# Mutating a minibinder against a bacterial Imm-5-like domain-containing protein

The target, a bacterial Imm-5-like domain-containing protein: MEKPKIKILDNSVLRAELFELTKNVSQIQLANWAMNCAKHILNLSPIEINLNVVNLGFQTNILWQNQNATVHEVRQIGFKIHEEARNTENEIAKNVLRTIGQAVAVGHMKEHAMVCSDYAIKTIQLHSENNLETITSERQWQIDELKKILNEKI

The starting minibinder: NPPLTDADLEEIAKGLDPELAAHLRRVMANRPPGMTAAEVWRQVLRDYLRAHPPTTASPGPTPTTEEEKTRALEAEVQREEAEDEEDQ

Every effect reported here rests on a model's assessment of a predicted interface, so structures and outcomes alike were computed, not measured.

1. Predicted affinity following Glu81Val turned out higher. In helix 4, valine kept the glutamate's contact with target Ile6 but gave up a hydrogen bond to the backbone of target Lys7. A nonpolar side chain probably suited the isoleucine better, and new hydrogen bonds from binder Gly15 and Gln78 may have helped. This variant became the incumbent.

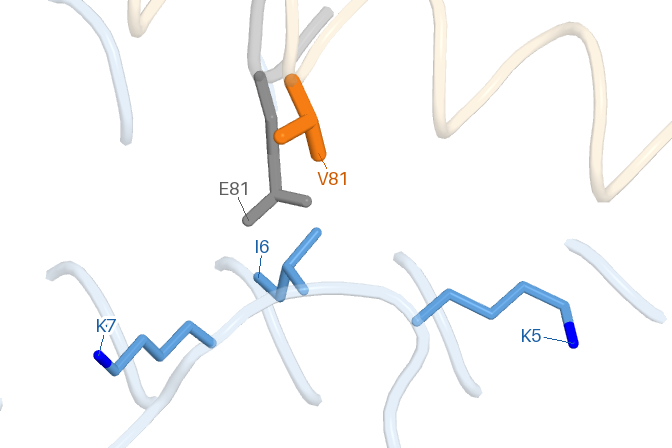
Glu81Val near target Lys5, Ile6 and Lys7, with the old side chain gray, the new one orange and target residues blue. The close-ups each come from a single predicted structure, whose polar contacts are dashed; a bond that most other predictions lack is treated as absent in the text.

2. The affinity prediction for Leu49Lys was a steep decline from the incumbent. The helix 3 leucine had rested against target Gln76 and Ile77, whereas the lysine variant could not be placed reliably. Burying a charge beside the isoleucine was the likely cost, and leucine stayed.

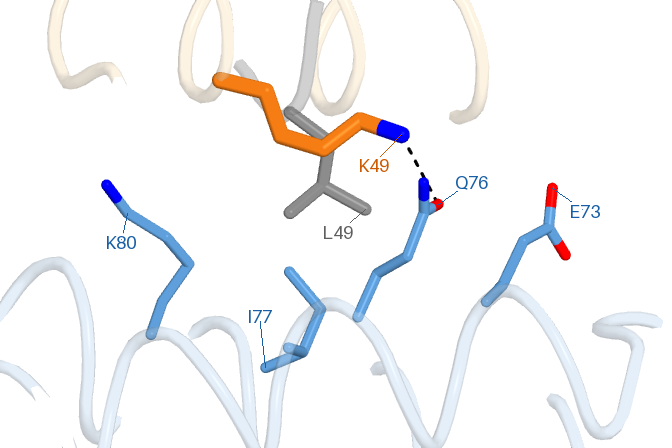
Leu49Lys with target Glu73, Gln76, Ile77 and Lys80.

3. Relative to the incumbent, Val77Ala made the modelled interaction weaker. From helix 4, valine had touched target Lys5 and Val115, but alanine reached only the lysine. The smaller side chain presumably left hydrophobic surface uncovered, and it was dropped.

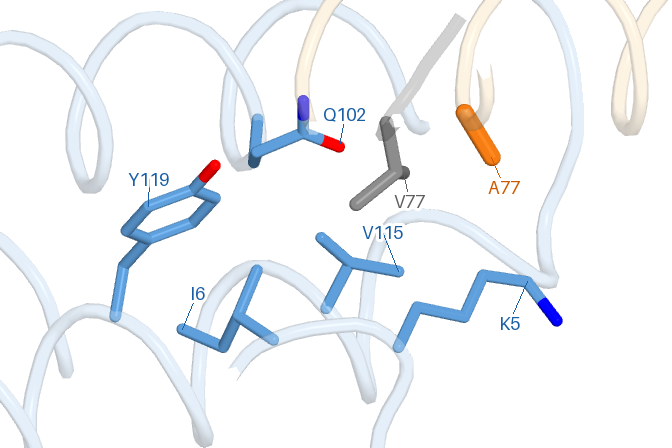
Val77Ala with target Lys5, Ile6 and Val115.

4. Computed affinity following Pro63Ser and Glu74Gln came out lower, and neither was kept. Serine lost the loop proline's contact with target Met109, while glutamine in helix 4 still touched target Lys5 but could not form the glutamate's salt bridge. Either loss could have mattered.

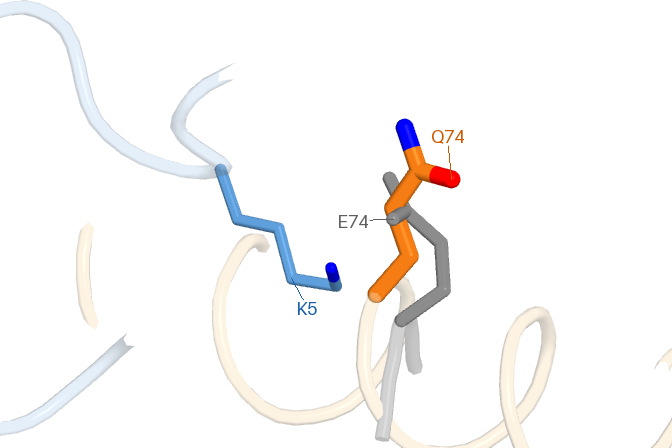
Glu74Gln beside target Lys5.

5. For Leu73Arg, the prediction was a large fall in affinity. The helix 4 leucine had nestled among target Lys5, Met109, Glu111, His112 and Val115, of which arginine retained only Met109. The binder's preceding loop also lost contacts. A long, charged side chain apparently fitted this partly hydrophobic site poorly, and the incumbent stood.

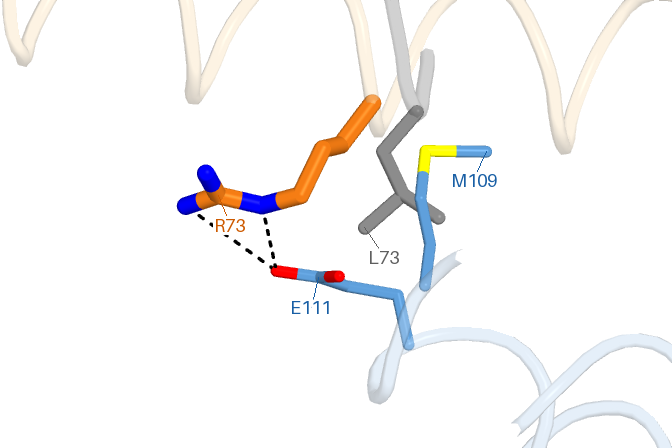
Leu73Arg near target Met109 and Glu111, with the old binder laid onto the new pose.

6. Compared with the incumbent, Pro63Lys weakened the predicted interaction and was discarded. Like serine, lysine lost the contact with target Met109, and binder Thr62 again lost its hydrogen bond to target His108. The shared pattern suggested that proline's rigid ring helped position the loop.

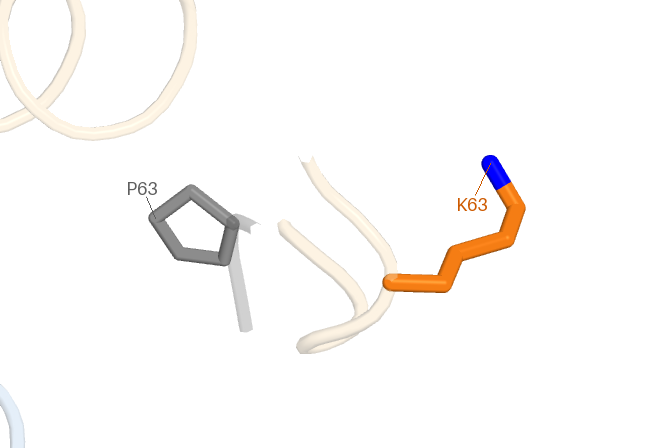
Pro63Lys, with the old binder laid onto the new pose.

7. Expected affinity following Arg46Lys was essentially unchanged. The helix 3 arginine had formed a salt bridge with target Glu73, which lysine only grazed. That bridge seemed to contribute little, although arginine remained in the incumbent.

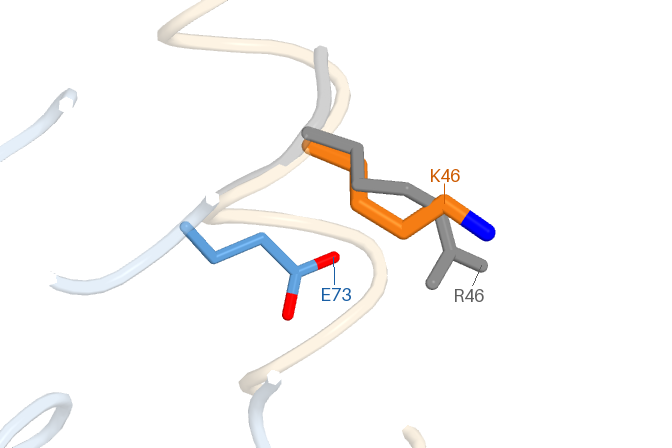
Arg46Lys beside target Glu73.

8. The affinity prediction for Leu4Lys showed no real departure from the incumbent. In the N-terminal loop, leucine had merely brushed target Gln59 and Leu63, and lysine made no lasting contact. There was probably little to lose here, and the mutation was not carried forward.

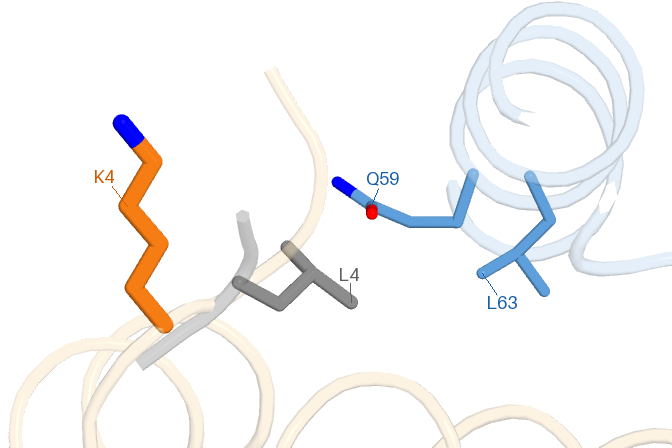
Leu4Lys with target Gln59 and Leu63.

9. Relative to the incumbent, Asn1Tyr with Gln88Met made the computed interaction weaker. At the binder's N-terminus, asparagine had skimmed target Asn66, whereas tyrosine lay against target Asn32, Met35 and Ile62 and hydrogen-bonded to Asn66 through its own backbone. At the C-terminus, methionine lost the glutamine's hydrogen bond and packing with target Glu91. The effects could not be separated, and both mutations were dropped.

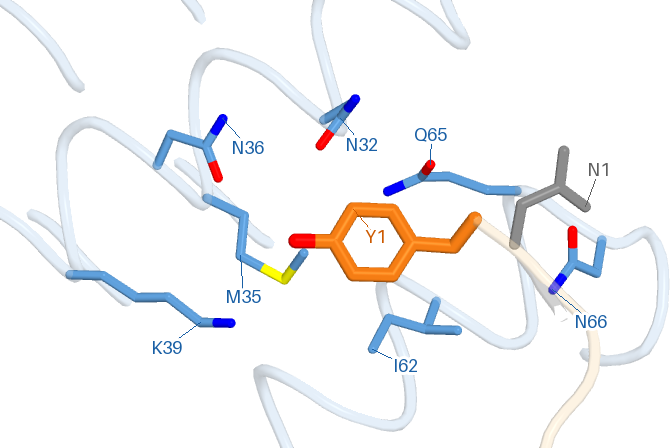
Asn1Tyr with target Asn32, Met35, Ile62 and Asn66.

10. Predicted affinity following Trp41Leu turned out much higher. In helix 3, leucine kept the tryptophan's contacts with target Gln59 and Leu63 but released target Leu56, which binder Leu20 now touched. The smaller hydrophobic side chain may have let helices 2 and 3 settle more comfortably against the target. This variant became the incumbent.

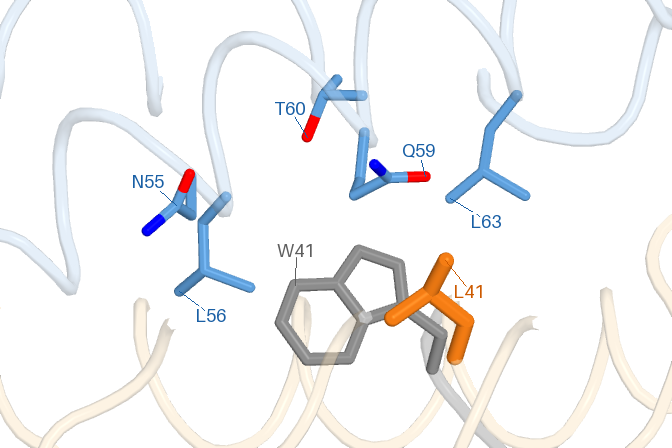
Trp41Leu with target Leu56, Gln59 and Leu63.

11. For Glu76Gln with Glu85Gly, the affinity prediction was an improvement over the incumbent, and both helix 4 mutations were kept. Binder Glu76 had hardly reached target His112, whereas glutamine leaned on target Arg86. Binder Glu85 had lacked a stable partner, and glycine lightly touched target Lys5, Ile6 and Lys7. The pose shifted, with binder Thr70 replacing binder Pro59 against target Phe79. Removing negative charge or loosening the helix end might have allowed this, but neither mutation was tested alone.

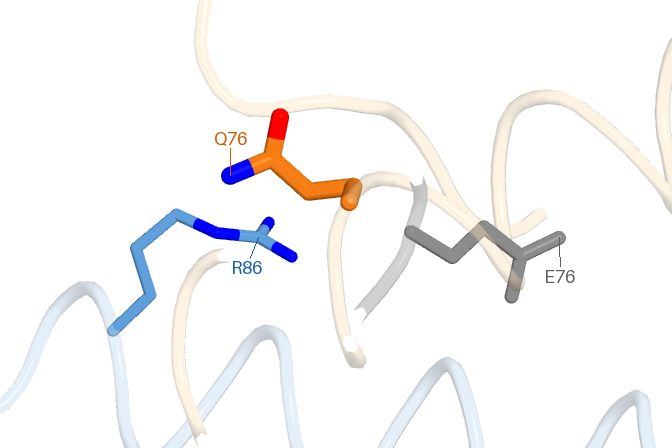
Glu76Gln beside target Arg86, with the old binder laid onto the new pose.

12. Against the incumbent, Ala38Arg with Glu80Leu made the modelled interaction far weaker, and the pair was rejected. In helix 3, arginine added target Leu63 and Asn66 to the alanine's contact with target Asn68. In helix 4, leucine touched target His82 and Arg98 but forfeited the glutamate's salt bridges to target Arg86 and Arg98. Lost charge pairing was a plausible cause, though the pose shifted and the bulky new arginine could also have contributed.

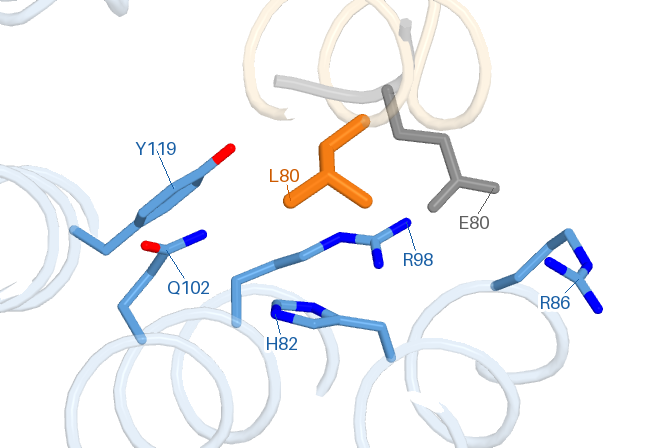
Glu80Leu with target His82, Arg86 and Arg98.

13. Computed affinity following Glu39Asp and His52Asn stayed about the same, leaving the incumbent in place. Neither acid at position 39 in helix 3 engaged the target consistently. Loop residue 52 hydrogen-bonded to target Lys80 through its backbone both before and after, which probably explained why its side chain could change.

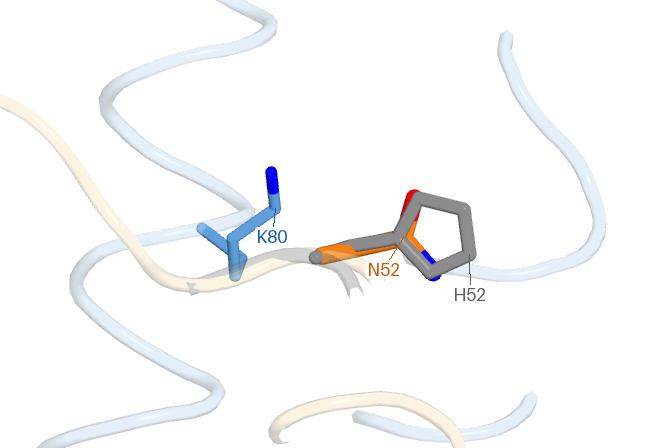
His52Asn beside target Lys80.

14. The prediction for Pro53Asp with Lys69Ala was a decline in affinity, and neither was retained. Aspartate lost the loop proline's faint contacts with target Lys80 and Glu83, while position 69 in helix 4 had no regular partner either way. Nearby, binder Pro54 lost its packing against target Gln76 and Phe79, and binder Thr55 its backbone hydrogen bond to target Glu83. A loosened loop was one possible explanation, but an effect of Lys69Ala could not be excluded.

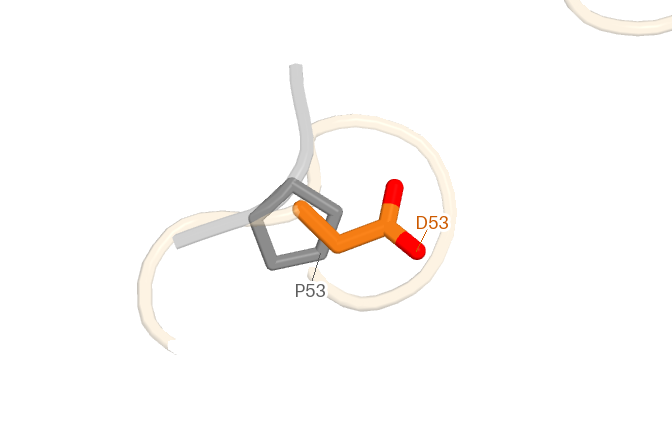
A close view of Pro53Asp in the binder.

15. Relative to the incumbent, Glu80Asp made the predicted interaction neither stronger nor weaker. The shorter acid in helix 4 no longer packed against target Arg86 but kept the salt bridges to it and to target Arg98. Alongside round 12, this suggested that charge mattered more than length here. Glutamate stayed.

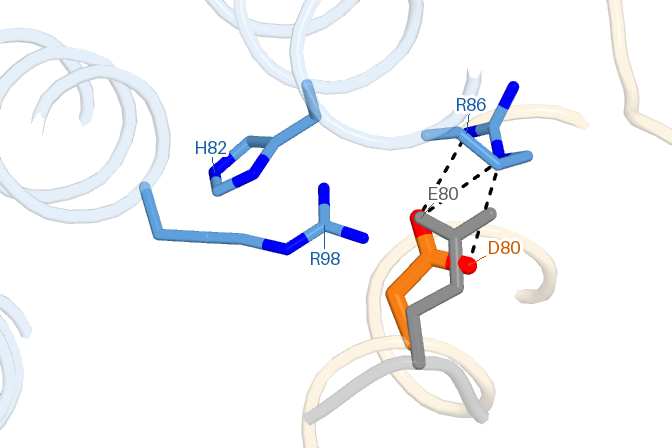
Glu80Asp with target His82, Arg86 and Arg98.

16. Modelled affinity following Gln76Tyr turned out lower. In helix 4, tyrosine exchanged the glutamine's contact with target Arg86 for target His82, Gln102 and His112, including a hydrogen bond to His82. The pose shifted, and binder Thr70 and Leu73 left target Phe79 as the binder's loop returned to it. The large ring may have gained its contacts at the expense of the helix's placement, and glutamine remained.

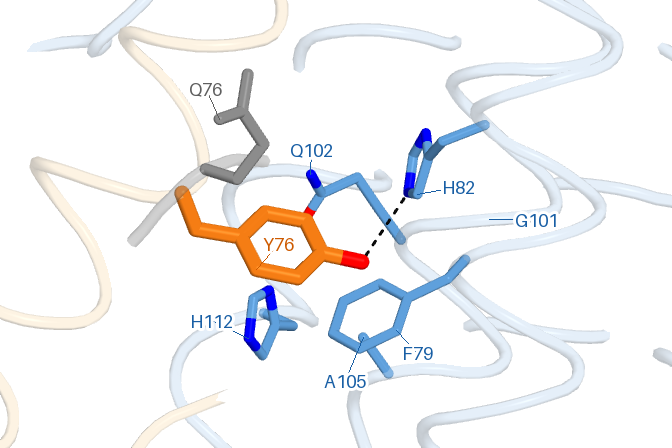
Gln76Tyr with target Phe79, His82, Gln102 and His112, the old binder laid onto the new pose.

17. For Asp17Tyr with Thr70Ser, predicted affinity showed no clear departure from the incumbent. At loop position 17, tyrosine kept the backbone hydrogen bond to target Asn52, lost the side-chain one, and added hydrogen bonds to target Glu48 and the backbone of target Leu51. In helix 4, serine only grazed target Phe79, where threonine had rested. Gains and losses may have cancelled, or both been small, and neither mutation was adopted.

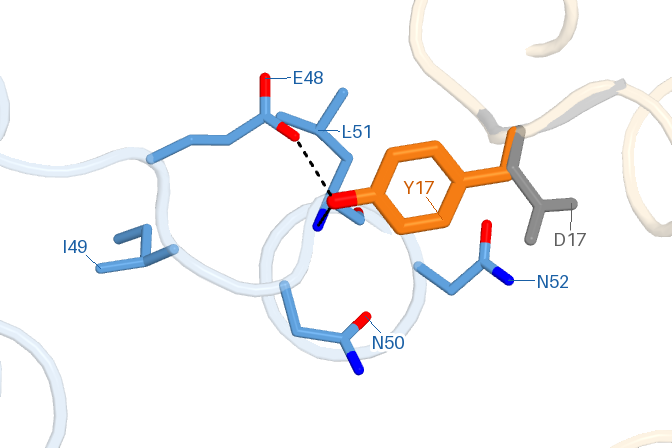
Asp17Tyr with target Glu48, Asn50, Leu51 and Asn52.

The best design in the series carried Trp41Leu, Glu76Gln, Glu81Val and Glu85Gly. It ranked far above the start in predicted affinity, with a confidently modelled interface.

Its sequence: NPPLTDADLEEIAKGLDPELAAHLRRVMANRPPGMTAAEVLRQVLRDYLRAHPPTTASPGPTPTTEEEKTRALEAQVQREVAEDGEDQ

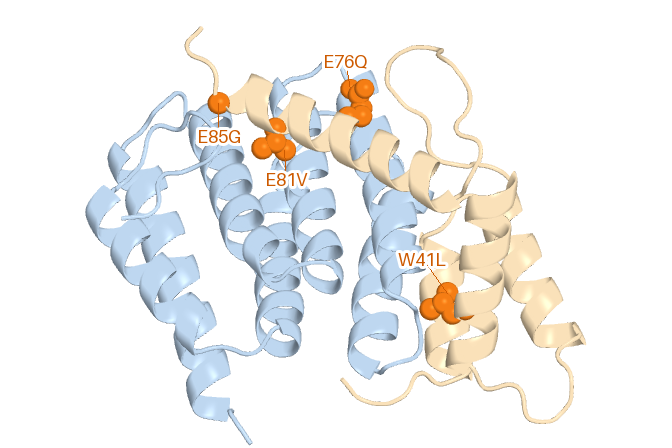
The whole final complex, with the target pale blue, the binder pale orange and side chains that differ from the start as orange spheres.

Against this target, the predictions favored a hydrophobic face on binder helix 3: leucine rather than tryptophan at position 41 against target Gln59 and Leu63, and binder Leu45, Tyr48 and Leu49 around target Ile77. On helix 4, they favored nonpolar Leu73 and Val77, which ended up on target Phe79, valine at position 81, and an acid at position 80 facing target Arg86 and Arg98. Binder Gln76 and Gly85 were favored as a pair. Prolines at binder positions 63 and, less certainly, 53 seemed worth keeping in the connecting loop.

The predictions disfavored positive charge at binder positions 49 and 73, alanine at 77 and tyrosine at 76. Larger side chains that added local contacts were no assurance of higher predicted affinity.